# Nanobody variants against flagellar protein FliT

The target is flagellar protein FliT from Burkholderiaceae: MTWTDDQLADYETALETIGNVIAIASRDITEEREKSRPDVRRIDELLELQKRLSGERRSLRIDDDAAVQKAIAAYGQIVRSSELAR

The starting nanobody, numbered sequentially along its chain, is: EVQLVESGGGLVQAGGSLRLFCAASGFSFSFYLMAWLRQAPGKRREWVALIDFGGQTNYAKSVKDRFTISRDNAKNTVSLQMNSLKPEDTAIYFCAKVDIIGRKASLSWGQGTQVTVSS

In silico complex, binder last:
């Protein structure tokens, strides 16, 4: 079976997108912890998000197009918003 | 200059095992997807296995559960452990660096190593 250029490109994009959301969460956790009154609930939610995303990235397969497209769609907005805010 | 040198091929009986090695140089190895492809006589080159920079692996259905791709970023090597070999696994095996540019895969590969599986 031959993987197509589109499958390879989408797979790489999905991995990078998930990784970028994990990195954004790390930044947000650090920023929250530096506040005078850190929101512990928000920190816990971000940590749980990172755990869930790490698992999703590990299980992602190039020929599971539904999972690949879902990751790009679900997380692409978050990455674009963070890049624009910078 | 990108260089990929495959080794470890040879003649083996069906049901046997071989381990292939790929030595890579001339690029930042740890940042790239690496792959094994193979080409049997008269056939197109086909994907065998893919490993990303984080170690996640993908396999062609015909080799899944029999072959294992691995990489060593400290040594700039890629390996392919091949178990339960079948005559249809007979091919030249190529190690490849996979670069995705503008949604197109651009592959660099070596000269290959011959694997021959006899019944």
């Amino acid at each position: 079976m031959t993987w197509t250029d589109d499958q390879l490109a989408d797979y790489e994009t999905a991995l990078e997108t998930i990784g970028n959301v994990i990195a954004i969460a790390s930044r947000d956790i650090t920023e929250e912890r530096e506040k005078s009154r850190p929101d512990v609930r928000r920190i816990d939610e971000l940590l749980e998000l990172q755990k869930r995303l790490s698992g999703e990235r590990r299980s992602l397969r190039i020929d599971d197009d539904a999972a690949v497209q879902k990751a790009i769609a679900a997380y692409g907005q978050i990455v674009r918003s963070s890049e624009l805010a910078r | 200059e990108v260089q990929l040198v495959e080794s470890g091929g040879g003649l083996v009986q069906a049901g046997g095992s071989l381990r292939l090695f790929c030595a890579a140089s001339g690029f930042s190895f740890s940042f790239y997807l690496m792959a094994w492809l193979r080409q049997a006589p008269g056939k197109r080159r086909e994907w065998v296995a893919l490993i990303d920079f984080g170690g996640q692996t993908n396999y062609a259905k015909s080799v899944k559960d029999r072959f294992t791709i691995s990489r060593d970023n400290a040594k700039n090597t890629v390996s392919l452990q091949m178990n339960s070999l079948k005559p249809e696994d007979t091919a030249i095996y190529f190690c490849a660096k996979v670069d995705i540019i503008g949604r197109k895969a651009s592959l660099s590969w070596g000269q290959g190593t011959q694997v021959t599986v006899s019944s």

All structures and binding changes here are computed predictions, not lab measurements.

1. There is reason to expect that I100Y makes binding to the target much weaker. In CDR3 of the starting binder, I100 rests against the target's helical residues L8, A9 and E12. The tyrosine candidate cannot be placed reliably on FliT, perhaps because the larger ring does not fit where the branched aliphatic side chain does. The starting design remains the baseline, meaning the best design so far.

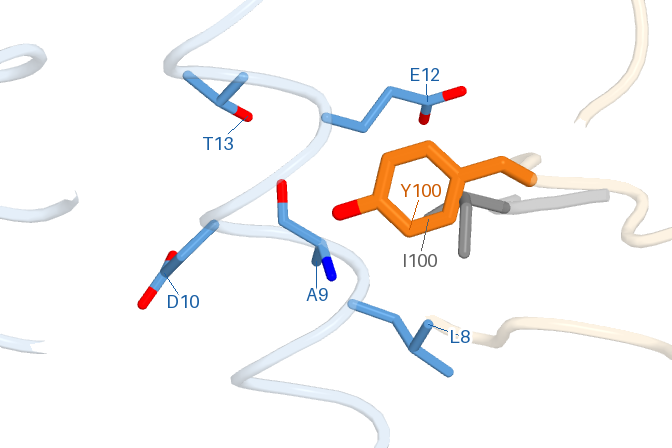
I100Y laid onto the baseline pose near target L8, A9 and E12, with the old side chain gray, the new one orange and target residues blue. Dashes in these pictures mark polar contacts in a single prediction; the text counts only contacts that most of the models share.

2. The binder bearing N58D is predicted to underperform the baseline by a wide margin. In CDR2, N58 contacts target W3 and I62 and hydrogen-bonds to target Y11 and the I62 backbone. With aspartate, the binding mode is uncertain. The shape is similar, so the likely cost is trading the amide's hydrogen-bond donor for a negative charge.

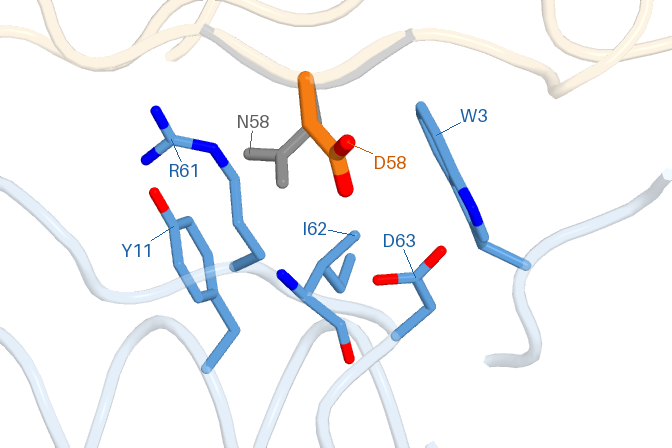
N58D laid onto the baseline pose, with target W3, Y11 and I62.

3. Our model suggests that Q56K greatly hinders recognition of the target. The binder's Q56, in CDR2, lies against target R58. No dependable complex emerges with lysine, possibly because its positive charge is repelled by a stretch of target that carries R57, R58 and R61.

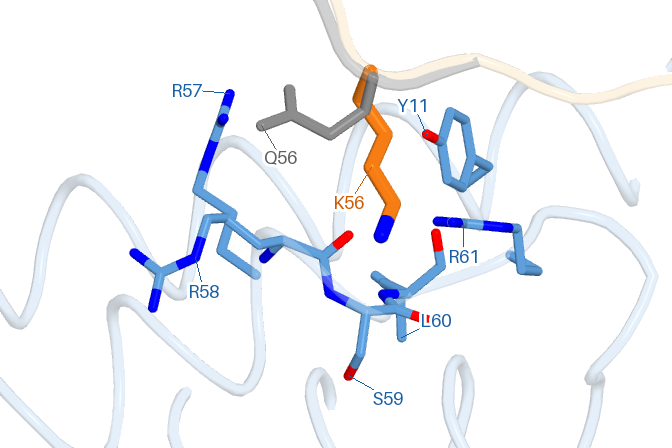
Q56K superimposed on the baseline pose beside target R57, R58 and R61.

4. With L33M, predicted binding improves. In CDR1, L33 makes no consistent contact with FliT, whereas M33 reaches target Y11. The binder's N58 also gains a contact with target R61. Methionine is longer and more flexible than leucine, which may let it settle against the aromatic ring. L33M joins the baseline.

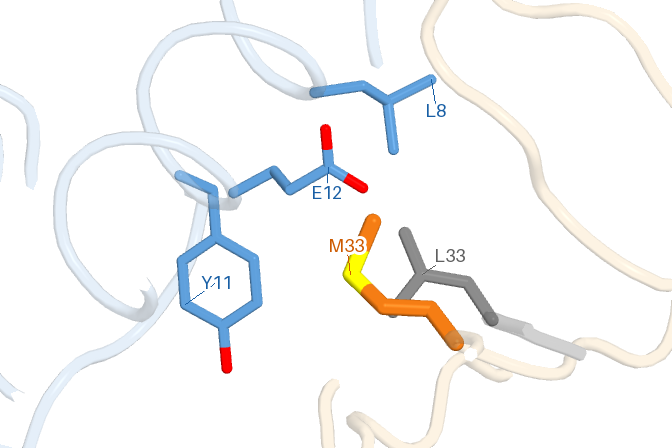
L33M with target L8, Y11 and E12.

5. For binding to the target, F53W is predicted to be beneficial. In CDR2, F53 touches target L15, and W53 keeps that contact while extending to target E12 and E16. The broader indole ring probably helps by covering more of this helix face, including the aliphatic parts of the glutamates. F53W is carried forward alongside L33M.

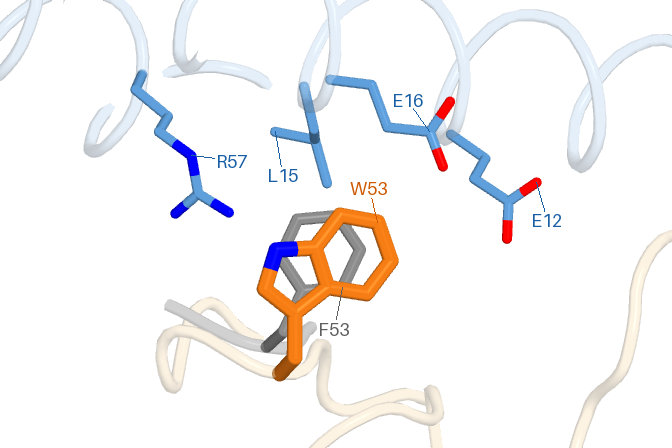
F53W with target E12, L15 and E16.

6. R103G can be expected to make binding much weaker. In CDR3, R103 forms salt bridges with target D6 and D10 and leans on target A9. Glycine has no side chain to supply these interactions and may also loosen the loop. The candidate's position on FliT is unresolved, and R103 stays.

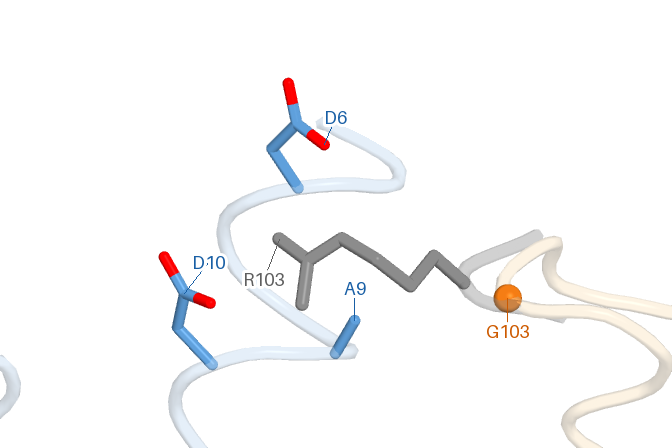
R103G laid onto the baseline pose near target D6, A9 and D10.

7. The binder bearing I100R falls far short of the baseline in the prediction. The isoleucine's contacts with target L8, A9 and E12 give way to an uncertain arrangement. Although arginine could in principle pair with E12, this result and that of I100Y suggest a site suited to a compact nonpolar side chain.

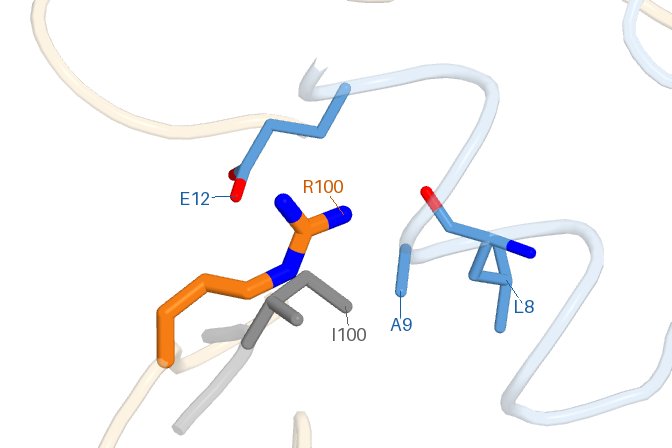
I100R superimposed on the baseline pose beside target L8, A9 and E12.

8. Our model suggests that N58D, now made on the baseline carrying L33M+F53W, again severely hinders recognition. Here the binder's N58 touches target R61 as well as W3 and I62, and retains its hydrogen bonds to Y11 and the I62 backbone. The aspartate candidate still has no reliable placement, so neither the nearby arginine nor the gains elsewhere appear to compensate for losing the amide.

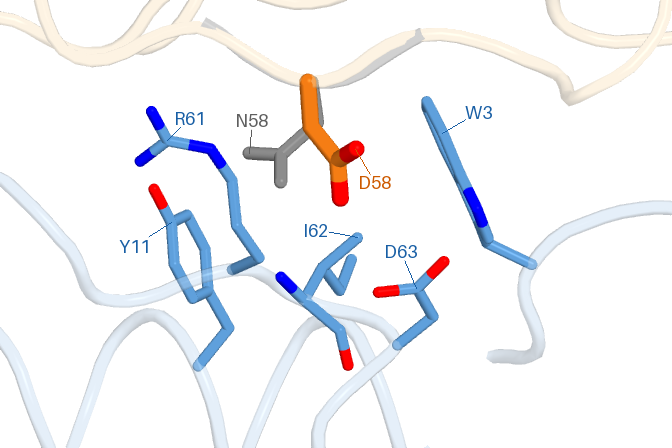
N58D laid onto the baseline pose, with target W3, Y11, R61 and I62.

9. With A105Y, modelled binding suffers greatly. In CDR3, A105 makes a backbone hydrogen bond to target D5. Tyrosine preserves it and adds contacts with target T4, D5 and L8. Elsewhere, binder L50 meets target I62, and binder K104 gains packing and a salt bridge with target D5. These added contacts do not explain the result, and they show that a busier interface need not be a better one. A105 is retained.

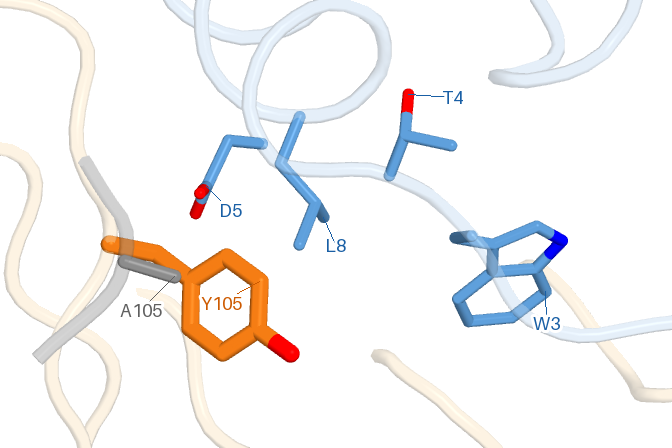
A105Y with target T4, D5 and L8.

10. For predicted binding, D52W is roughly neutral. In CDR2, D52 sits against target L15, while W52 contacts both Y11 and L15, and binder Q56 also reaches L15. In exchange, binder M33 and L50 lose target Y11, and binder W53 loses target L15. The large ring seems to take over surface that its neighbors already cover, for no net gain. The baseline is unchanged.

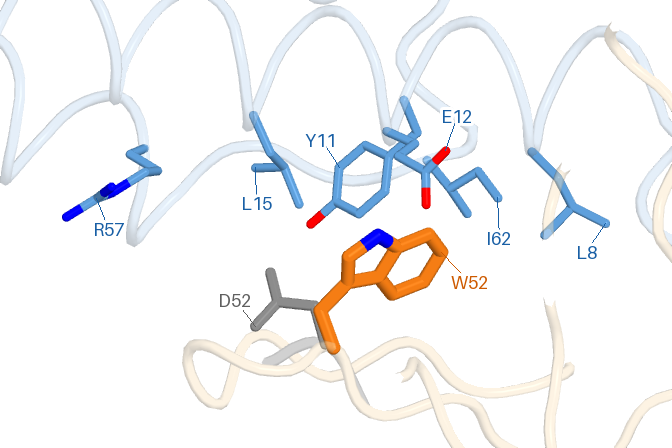
D52W with target Y11, L15 and surrounding residues.

11. There is reason to expect that L50N weakens binding sharply. In the baseline, CDR2 residue L50 nestles against the aromatic rings of target W3 and Y11. Asparagine is similar in size but polar, and leaves the complex poorly defined. Burying an amide in this hydrophobic patch is probably costly, and L50 is kept.

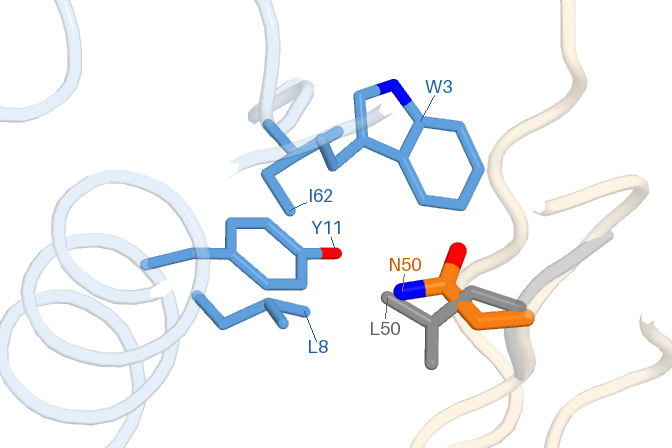
L50N laid onto the baseline pose among target W3, L8, Y11 and I62.

12. The binder bearing R103E is computed to perform far worse than the baseline. The mutation puts a negative charge where arginine pairs with target D6 and D10 and touches A9, and no trustworthy binding mode results. Repulsion may contribute, but since glycine also fares badly, the simplest shared explanation is loss of the arginine's interactions.

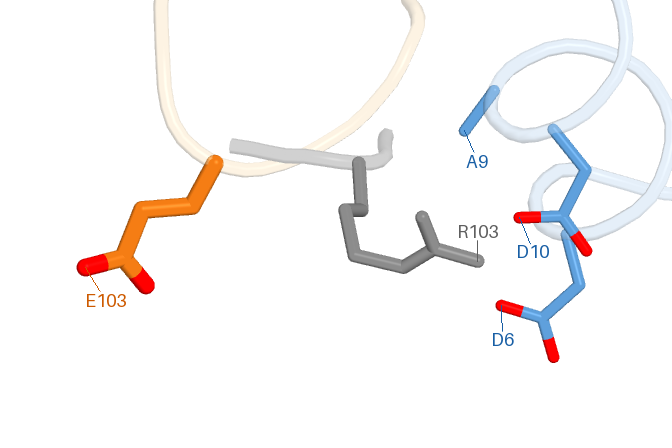
R103E superimposed on the baseline pose near target D6, A9 and D10.

13. Our model suggests that N58Y strongly hinders recognition of FliT. The binder's asparagine fits among target W3, R61 and I62 while hydrogen-bonding to Y11 and the I62 backbone. The contacts of the tyrosine candidate cannot be assigned with confidence. Its ring is presumably too large for the site and unable to reproduce the amide's bonding geometry.

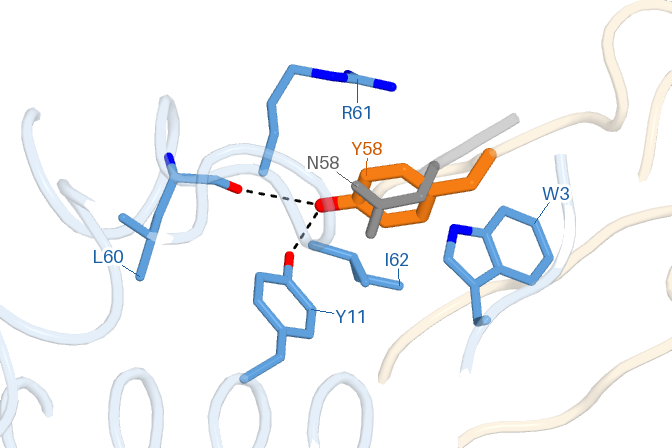
N58Y with target W3, Y11, R61 and I62.

14. With D52A, computed binding improves. The binder's D52 lies against target L15, which A52 only grazes, but binder L50 gains a contact with target L8 and binder Q56 gains one with target R57. Removing a charge beside a hydrophobic residue may help. Tryptophan removes it too, but alanine plausibly does so without displacing its neighbors. The baseline now carries L33M+D52A+F53W.

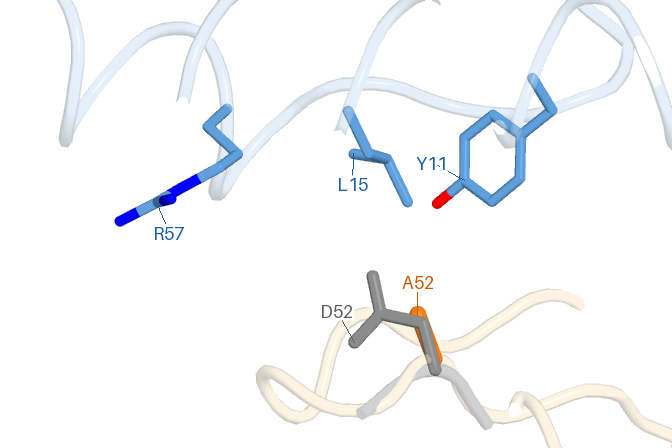
D52A with target Y11, L15 and R57.

15. For binding to the target, Q56N is predicted to be detrimental. In this baseline, binder Q56 stretches across target L15, R57 and R58. The shorter asparagine exchanges that packing for a hydrogen bond to the R57 backbone, and binder L50 loses its contact with target L8. Glutamine's reach appears to be worth more than the new bond, and Q56 stays.

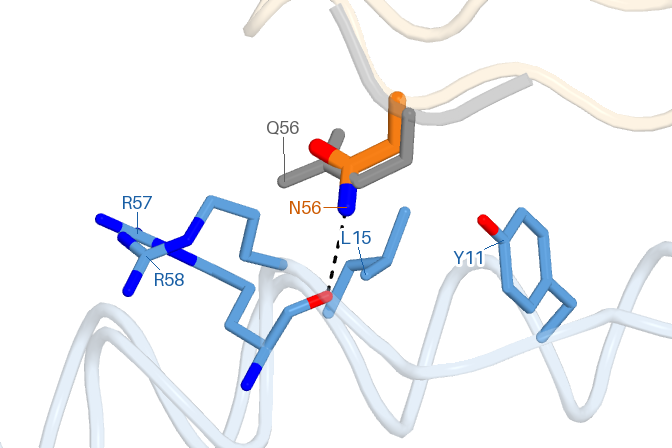
Q56N with target L15, R57 and R58.

16. N58V can be expected to make binding far weaker. Valine's side chain cannot form the hydrogen bonds that binder N58 makes to target Y11 and the I62 backbone, and the candidate finds no well-defined place on FliT. Taken with aspartate and tyrosine, this suggests that the site needs both the size and the bonding pattern of asparagine.

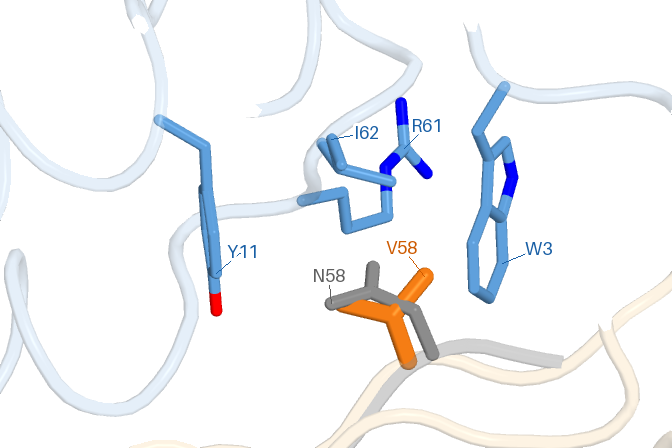
N58V with target W3, Y11, R61 and I62.

17. The binder bearing Y59W is predicted to perform much like the baseline. In CDR2, Y59 only brushes target W3, while W59 rests against target R61. The new contact brings no clear benefit, perhaps because this position lies at the edge of the interface. The mutation is not carried forward.

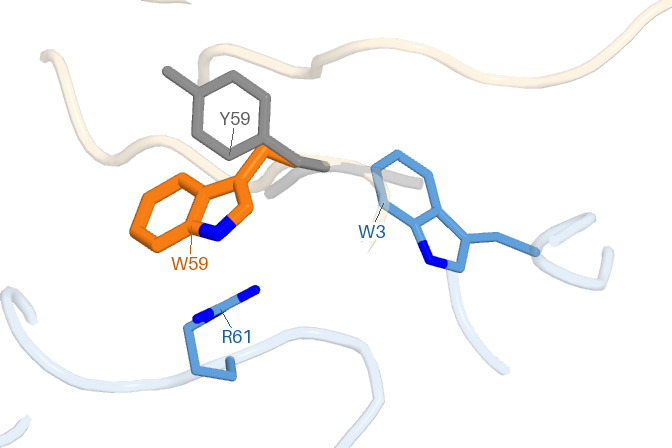
Y59W with target W3 and R61.

The best design overall carries L33M+D52A+F53W and is predicted to bind far better than the start, with moderate confidence in its modelled interface. Its sequence is: EVQLVESGGGLVQAGGSLRLFCAASGFSFSFYMMAWLRQAPGKRREWVALIAWGGQTNYAKSVKDRFTISRDNAKNTVSLQMNSLKPEDTAIYFCAKVDIIGRKASLSWGQGTQVTVSS

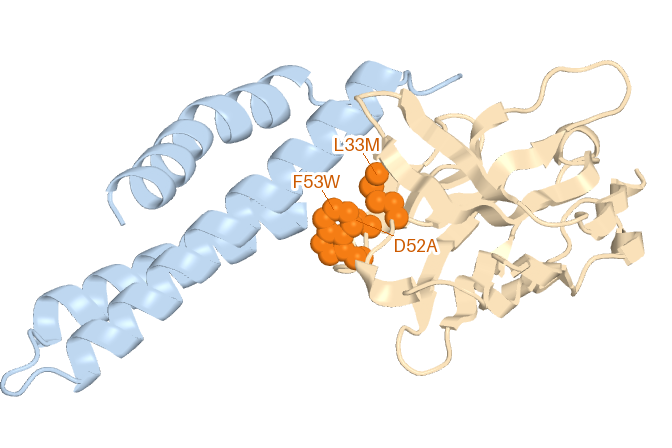
The whole final complex, with the target pale blue, the binder pale orange and the side chains that differ from the start as orange spheres.

Against FliT, the predictions favor a binder that covers target W3, L8, Y11 and L15 with well-fitted hydrophobic side chains. The binder's framework residue W47, which no candidate varies, contacts target T2, W3 and L8 and hydrogen-bonds to the W3 backbone. Leucine at binder position 50 meets target W3, L8 and Y11, methionine at 33 reaches Y11, and tryptophan at 53 spans E12, L15 and E16. A compact isoleucine at 100 suits the target surface at L8, A9 and E12, and a small, uncharged alanine is the best residue tried at 52.

For the polar contacts, the predictions favor asparagine at binder position 58, bonding to target Y11 and the I62 backbone, and arginine at 103, facing target D6 and D10. They also favor glutamine at 56, alongside target L15, R57 and R58, and alanine at 105, whose backbone bonds to target D5.

In the binder, the predictions argue against tyrosine or arginine at 100, tyrosine at 105, a polar amide at 50, lysine or a shorter amide at 56, and giving up N58 or R103. Extra bulk is favored at 53, where it appears to cover more of the target, but brings no predicted gain at 52 or 59.